User: The target is a LysR family transcriptional regulator from Escherichia coli, and the binder is a 67-residue miniprotein.
Target sequence: MRGKIPKTELLVTFEVVARHESYTRAAEELALTQSAVFRQVSALEEFLHTPLFSHAKKRIFLNDAGKYYLGIVKETLNKLERDTNTIMTWQPTVQVIELAVNPTFSTHWLIPNLHEFTKLHPILLLIFTL
Starting binder: DDDDYPRITILVPKSQADDFIKGFREFVLNNTDPDIPFEIYVPVFDLKKGGELVKAKRFSRKPKKKQ

Folding the sequences together gives this model.
């Protein structure tokens, strides 16, 4: 059974807020309201039972737990993004056909004519090895 | 030209392999003199599974008898 994993949306918002050190600039990047960004950060901190940011003199910045968690979040999100792109560009399985043909027929007929056949049938690659 | 034979390797999408083999057999049969003999072996390997043999097809035409 899978354990405690925050919603990915909250992790994305956390990373953006940490990078900007500003709810306003994070909201602009995310196309969200400032109050939505604040609620998402608060929900993440509540889920973790640990604050990730400190506030001083109208500024927001990571505390020590936030700095640690940011490293993990960035690595995790980057890997998820790469793996998702792999699936989004998923190609059909490739098969390899290695023709074994008696030499006289291969040299005198097949190789000179094979190009005409491959024009009509989709292939990815054709290799002649001497 | 000497003792070396060309090797013919063809990469196809899996969804196209059966049609390729069927079309290839027809191409050979329909475009060669019936008196020309051949032996053709068509092993098919799955590239992602370390080159596992998935299927193999054979087709041939025998030489005519002497007379």
């Amino acid at each position: 059974m899978r354990g405690k994993i925050p919603k990915t949306e909250l992790l994305v918002t956390f990373e953006v807020v940490a990078r900007h050190e500003s709810y306003t600039r994070a909201a602009e990047e995310l196309a969200l309201t400032q109050s939505a960004v604040f609620r998402q950060v608060s929900a993440l901190e509540e889920f973790l039972h640990t604050p990730l940011f400190s506030h001083a003199k109208k500024r927001i910045f990571l505390n020590d737990a936030g700095k640690y968690y940011l490293g993990i979040v960035k690595e995790t999100l980057n890997k998820l993004e790469r793996d998702t792109n792999t699936i989004m560009t998923w190609q059909p399985t490739v098969q390899v056909i290695e023709l074994a043909v008696n030499p006289t027929f291969s040299t005198h007929w097949l190789i000179p004519n094979l190009h005409e056949f491959t024009k009509l049938h989709p292939i990815l690659l054709l290799i002649f090895t001497l | 030209d000497d003792d070396d034979y060309p090797r013919i390797t063809i990469l196809v999408p899996k969804s196209q392999a059966d049609d390729f083999i069927k079309g290839f057999r027809e191409f050979v049969l329909n475009n060669t003199d019936p008196d020309i003999p051949f032996e053709i072996y068509v092993p098919v390997f799955d590239l992602k599974k370390g080159g596992e043999l998935v299927k193999a097809k054979r087709f041939s035409r025998k030489p005519k008898k002497k007379q």
Every structure and every outcome discussed here is computed by a prediction model, and none has been confirmed by experiment. Round one combines I10R on the binder's first strand with P37R in a loop and F38Q at the start of the second strand. How does the trio fare?

Expert: It is predicted to bind far worse, so the starting design remains the current lead. There, I10 sits against the target's L99, I123 and L126, F38 rests on the target's F105, and P37 makes only slight contact with N102 and F105. The model can't place the variant with confidence, so it offers no new contacts to read. A likely factor is the charge that I10R brings into a greasy patch, though the three mutations can't be separated.

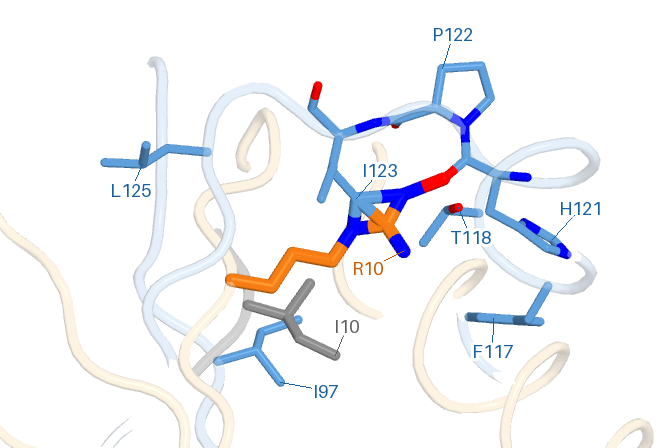
I10R on the binder, old side chain gray and new one orange, with target residues including I97, F117, I123 and L125 in blue. Each close-up shows one of several predicted models, with close polar atoms joined by dashes; only those that persist from model to model count as bonds in the text.

User: Next is R7K, on the first strand, with F27I on the first helix. Arginine and lysine are both positive, and phenylalanine and isoleucine are both hydrophobic. What happens?

Expert: Predicted affinity is much lower, and neither mutation is kept. K7 still pairs backbone to backbone with the target's T129, but its side chain no longer rests there. I27 holds on to W109 and F117 and reaches L120, while the contact with N113 goes. Those are modest shifts for so large a drop, so the contacts explain it only in part, and they don't say which mutation matters more.

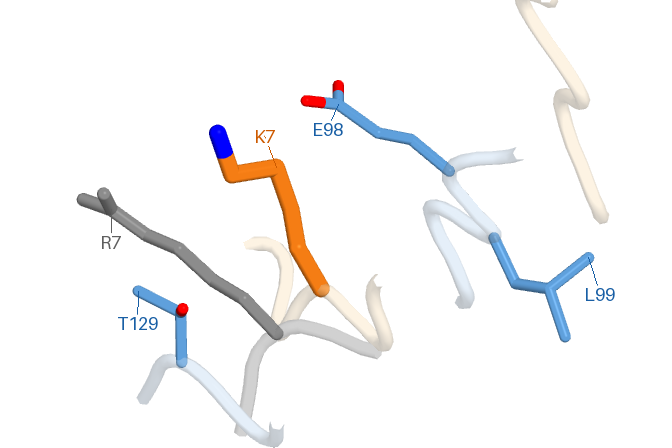
R7K on the binder, with E98, L99 and T129 of the target.

User: What about I8N on the first strand together with V44A on the second?

Expert: The calculation disfavors this pair, and the lead stands. I8 lies among the target's L99, L110, L114 and F128. N8 keeps the backbone pairing with L99, and its side chain hydrogen-bonds to the backbone of L99 and T129, yet of the greasy neighbors only F128 is still touched. V44 leans on Q95 and I97, and A44 has no lasting contact. Probably a polar side chain is a poor match for the hydrophobic pocket around I8, but V44A may contribute too.

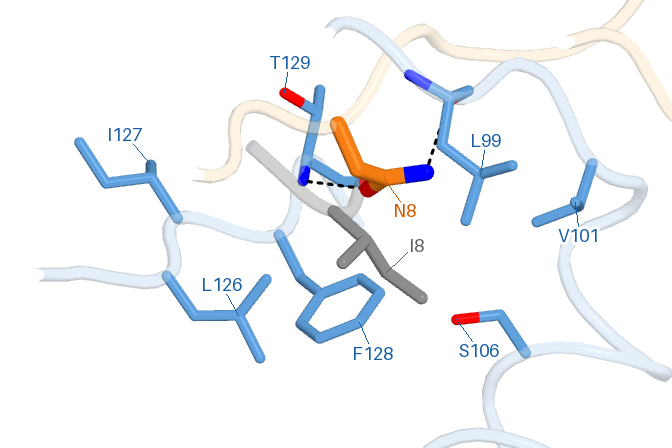
I8N on the binder, with target residues including L99, L126, F128 and T129.

User: Round four pairs P13S, at the end of the first strand, with Y41F on the second. Does either the lost ring or the lost hydroxyl matter?

Expert: Predicted binding is essentially unchanged, which isn't enough to replace the lead. P13 rests on the target's L124, and S13 makes only glancing contact with P92, T93 and L124. F41 does just what Y41 does: it pairs with the backbone of A100 and lies against that residue. The tyrosine's hydroxyl has no recorded partner on the target, which may be why removing it costs nothing visible.

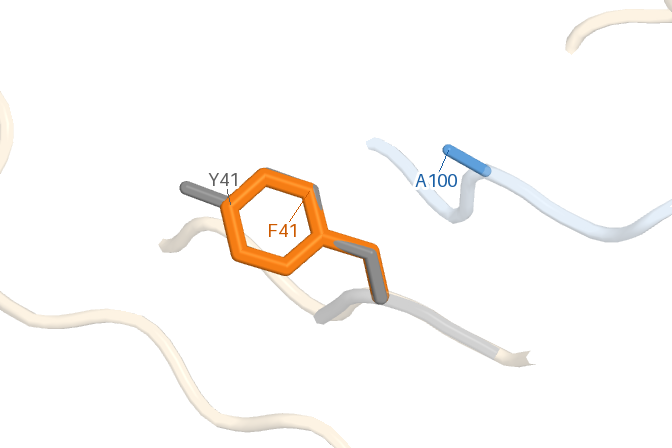
Y41F on the binder, with A100 of the target.

User: Now two helix positions, G23M and F27L. Methionine adds bulk where glycine has none, and leucine replaces an aromatic ring. What is the result?

Expert: The pair is predicted to bind worse and is dropped. M23 does gain contact with the target's F117 and H121, which G23 only grazes. L27 stays against W109 and F117 but gives up N113, and nearby N31 no longer lies against W109. One plausible reading is that leucine, lacking a ring, fills the space beside W109 less well than phenylalanine, although G23M could also be to blame.

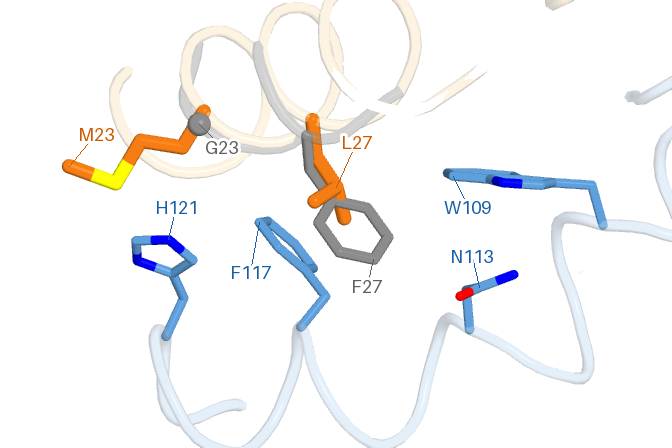
F27L and G23M on the binder, with W109, N113, F117 and H121 of the target.

User: The sixth round has F24I on the helix and E39Q on the second strand. How do they do?

Expert: About as well as the current lead, by prediction, so the lead stays as it is. F24 touches the target's L99, L110, L114 and F117, whereas I24 keeps only F117. Q39 retains both of E39's backbone hydrogen bonds with N102. The thinner contact around position 24 would suggest a loss, and the contacts don't explain why none appears.

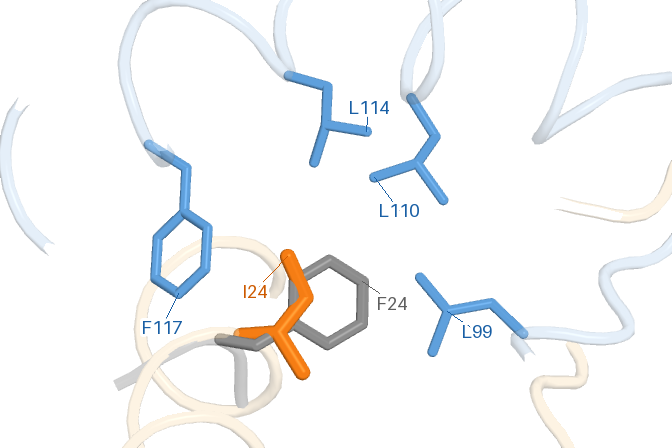
F24I on the binder, with L99, L110, L114 and F117 of the target.

User: Then I8A on the first strand, with F20P in the middle of the helix?

Expert: Predicted binding is sharply reduced, and both are discarded. I8 fills a hydrophobic pocket lined by the target's L99, L110, L114 and F128, and F20 lies against I97, F117, H121 and I123. No reliable placement comes out for the variant. Proline is known to disrupt helices, so F20P is a likely contributor, but alanine also leaves I8's pocket emptier, and the pair can't be untangled.

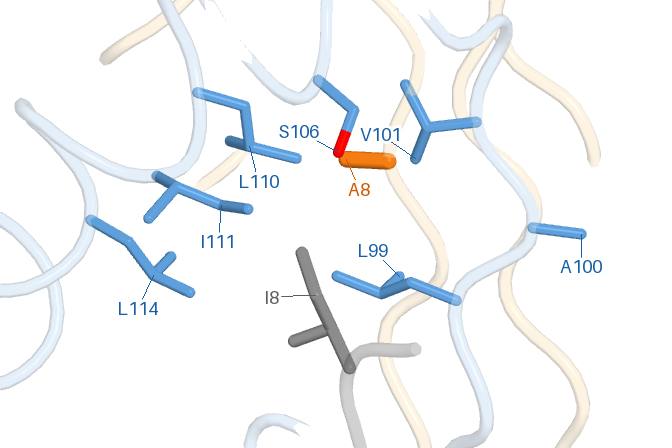
I8A on the binder, the variant laid onto the earlier design's pose, with target residues including L99, L110 and L114.

User: Round eight changes two second-strand phenylalanines, F38L and F45N. What does the model make of them?

Expert: It expects weaker binding, so the lead is untouched. L38 still meets the target's F105, as F38 does. F45 pairs with the backbone of V96 and rests on E98; N45 loses both and has a backbone hydrogen bond to Q95 instead. The clearer disturbance is at position 45, perhaps because small, polar asparagine covers less of the target, but that remains an inference from a joint result.

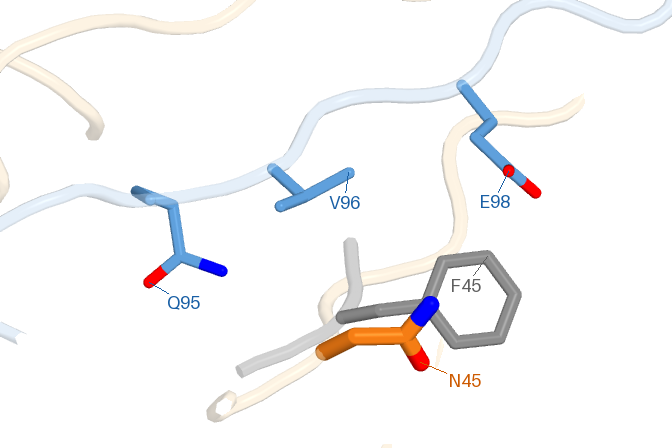
F45N on the binder, with Q95, V96 and E98 of the target.

User: Three at once now: Y5F in the loop before the first strand, A17E on the helix and D46T at the end of the second strand. Any effect?

Expert: None to speak of in the prediction, and the lead carries on unaltered. F5 spreads from the target's P103 onto A100, V101 and N102, and E17 settles on Q95, which A17 only brushes. T46 has no lasting contact. Meanwhile I8 and I10 both lose touch with L99, and Q16 with P122, so gains at one end may be offset by losses elsewhere.

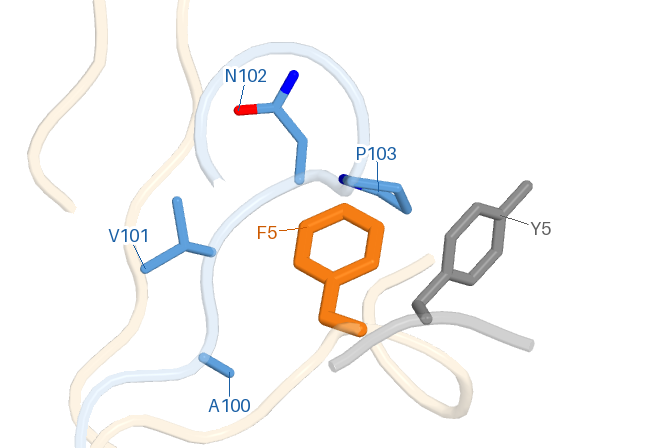
Y5F on the binder, the old binder laid onto the new pose, with A100, V101, N102 and P103 of the target.

User: Round ten joins T9H, on the first strand, to F20L on the helix. Where does that leave things?

Expert: This pair is favored by the calculation, and both mutations go forward in a new lead. T9 contributes only its backbone pairing with the target's I127. H9 keeps that, lies against V96 and E98, and hydrogen-bonds to E98. L20 touches the same residues as F20: I97, F117, H121 and I123. The longer, polar histidine probably suits acidic E98 better than threonine does, but F20L may share the credit.

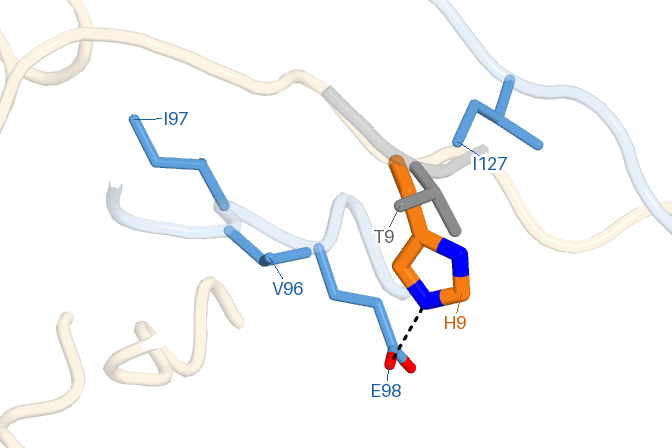
T9H on the binder, with V96, I97, E98 and I127 of the target.

User: Building on that, L11H on the first strand, I36E in a loop and Y41F on the second strand. Better or worse?

Expert: Worse, according to the prediction, so T9H/F20L remains the lead. L11 pairs with the backbone of the target's L124 and L125 and touches V94, V96, L125 and I127. H11 keeps only V94 and V96. E36 gains F105, where I36 has no stable partner, and F41 keeps its backbone pairing with A100. The visible damage is around position 11, though three mutations arrive together.

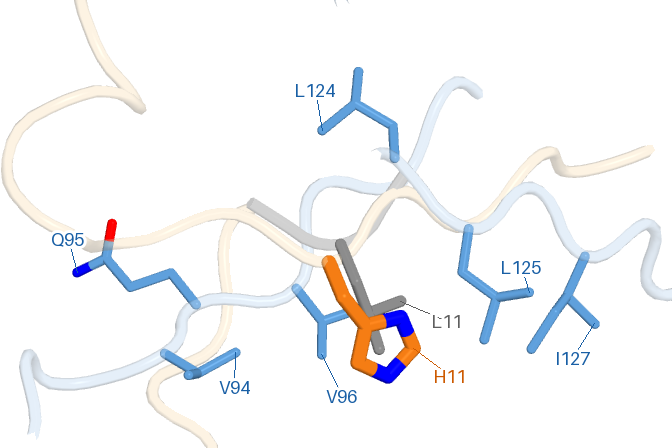
L11H on the binder, with target residues including V94, V96, L124 and L125.

User: How about I8M and V12E on the first strand, plus F27I on the helix?

Expert: The drop in predicted affinity is large, and the lead doesn't move. I8 occupies its pocket of L99, L110, L114 and F128, V12 touches the target's I97 and I123, and F27 sits by W109, N113, E116, F117 and L120. The variant has no trustworthy modelled placement to compare. V12E, which sets a negative charge against two isoleucines, is a reasonable suspect, but not a proven one.

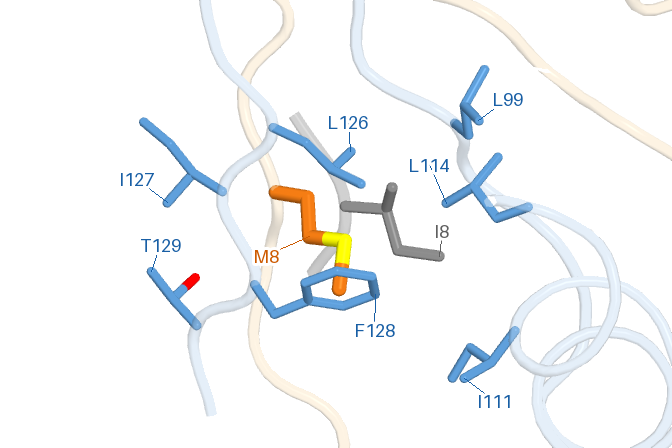
I8M on the binder, the variant laid onto the earlier design's pose, with target residues including L99, L114, L126 and F128.

User: I36E comes back, this time with P43S on the second strand. What now?

Expert: Predicted binding is improved, and I36E and P43S both join the lead. E36 touches the target's F105, while I36 has no steady contact. S43 keeps the backbone pairing with E98 but gives up the proline's side-chain contact there. Y5 also spreads onto A100, V101 and N102. A charged residue may simply suit a loop position where isoleucine finds no greasy partner, yet the gain belongs to the pair.

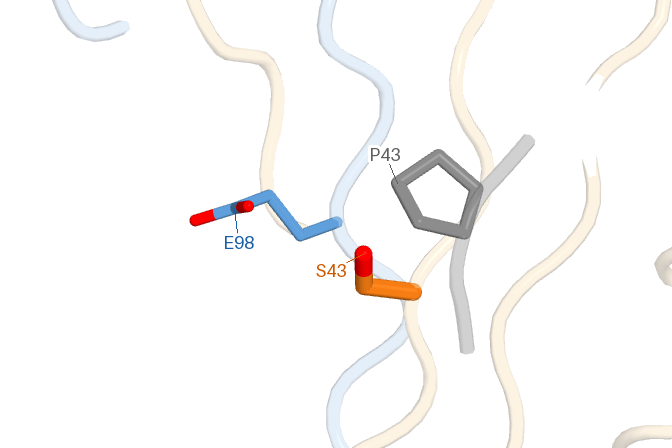
P43S on the binder, with E98 of the target.

User: L11H returns as well, with P13K beside it and I21R on the helix. Does the new company change the answer?

Expert: It does: this trio is predicted to bind better, and all three mutations are carried forward. H11 now keeps the backbone pairing with the target's L124 and L125 and its contact with V96 and L125, losing only V94. K13 moves from L124 to P92, and R21 stays on I97, as I21 does. The contacts hardly grow, so they don't explain the improvement, nor do they show which mutation brings it.

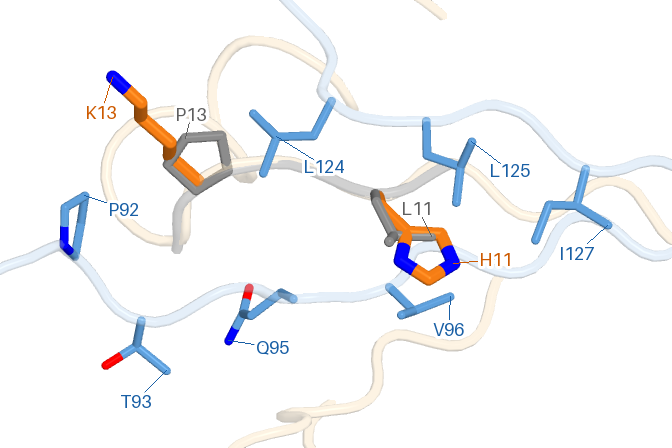
L11H and P13K on the binder, with target residues including P92, V96, L124 and L125.

User: Next, Q16D on the helix, T32S in a loop and L47A just after the second strand. Three smaller side chains, then?

Expert: Yes, and predicted affinity is lower, so none is adopted. D16 loses Q16's contact with the target's P122. S32 still touches F105 and W109, as T32 does. A47 keeps its backbone pairing with V94 but no longer reaches V96. Reduced side-chain coverage at 16 and 47 may be responsible, with the share of each left open.

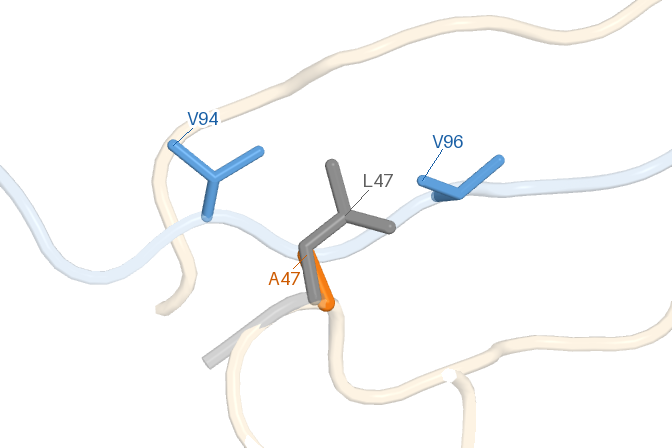
L47A on the binder, with V94 and V96 of the target.

User: And R7Q on the first strand with V44I on the second?

Expert: The model disfavors the combination, and the lead holds. In that lead, R7 forms a salt bridge with the target's E98. Q7 still touches E98 and A100 and pairs with the backbone of T129, but, being uncharged, it can't make the salt bridge. I44 adds I97 to V44's contact with Q95, evidently without rescuing the result. Losing the charge opposite E98 is the likeliest reason.

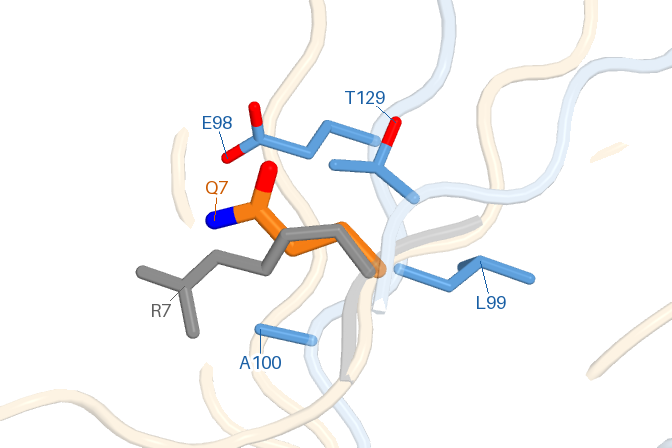
R7Q on the binder, with E98, L99, A100 and T129 of the target.

User: L47A again, now with only Y41F alongside?

Expert: Predicted binding is unchanged, and the lead is kept. A47 again gives up the target's V96 while holding V94, and F41 keeps its backbone pairing with A100. Since L47A is tolerated here, it looks less likely to be the main cause of the earlier loss with Q16D and T32S.

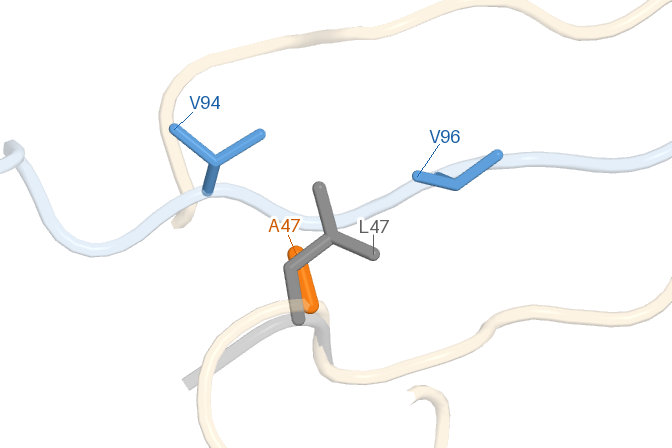
L47A on the binder, with V94 and V96 of the target.

User: Then T32S and Y41F, together with K49L in the tail?

Expert: No real difference is predicted, and the lead stays put. S32 touches the target's F105 and W109 just as T32 does, F41 keeps the backbone pairing with A100, and neither K49 nor L49 has a steady partner. With T32S also tolerated, suspicion for that earlier loss shifts toward Q16D, though it is never tested alone.

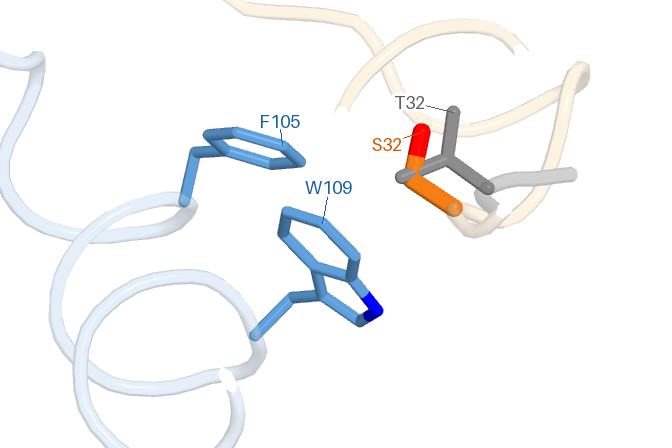
T32S on the binder, with F105 and W109 of the target.

User: Round nineteen takes F24D on the helix with I40F and F45M on the second strand. What does the model say?

Expert: Predicted binding is greatly reduced, and all three are rejected. F24 lies against the target's L99, L110 and F117, I40 against L99, V101 and F105, and F45 on E98 while pairing with V96. The variant gets no dependable pose. F24D probably hurts by putting a negative charge in a hydrophobic pocket, but the other two changes can't be cleared.

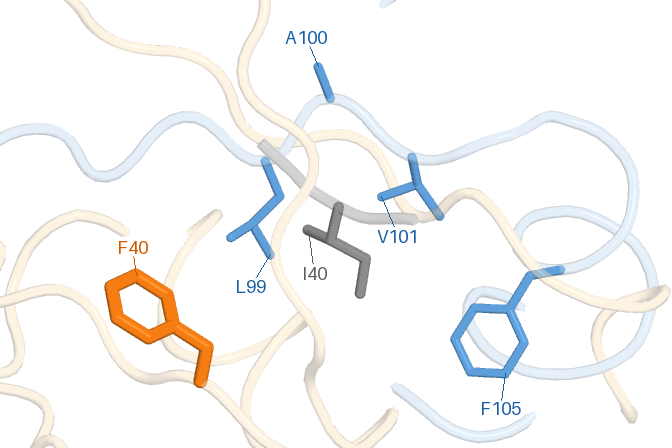
I40F on the binder, the variant laid onto the earlier design's pose, with L99, A100, V101 and F105 of the target.

User: So which design finishes as the best, and what does this target want from a binder?

Expert: The best is the lead from round fourteen, which carries T9H/L11H/P13K/F20L/I21R/I36E/P43S and is predicted to bind far better than the start.
Final binder: DDDDYPRIHIHVKKSQADDLRKGFREFVLNNTDPDEPFEIYVSVFDLKKGGELVKAKRFSRKPKKKQ

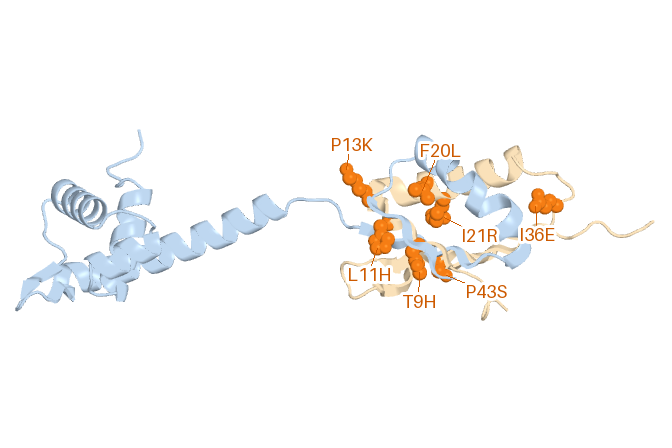
The whole final complex, target pale blue and binder pale orange, with the side chains that differ from the start as orange spheres.

The predictions favor a binder whose two strands pair with the target's exposed backbone, the first along L124 to T129 and V94 to L99, the second along V94 to N102. On that frame, position 8 calls for a hydrophobic side chain of isoleucine's size: asparagine, alanine and methionine all appear in losing combinations. Positions 10 and 12 also face greasy residues, and the rounds that put charge there fail badly.

On the helix, F27 beside W109 and F117 seems worth keeping, since every round with leucine or isoleucine there does worse. Position 24 accepts isoleucine in one neutral pairing, but the round with aspartate collapses. Leucine works at 20, in a round that improves; proline appears only in one that fails.

Polar and charged groups are favored around E98 and at the edges. Arginine at 7 and histidine at 9 both engage E98, and the rounds replacing R7 lose ground. Lysine at 13, arginine at 21, glutamate at 36 and serine at 43 all belong to improving combinations, though none is tested alone. Histidine at 11 depends on its company, failing in one set and succeeding in another.

Y41F, T32S and L47A look close to neutral, so little is expected from them. What the predictions advise against is charge in the hydrophobic pockets, proline within the helix, and trimming F45, with the caution that most of these lessons come from mutations made together.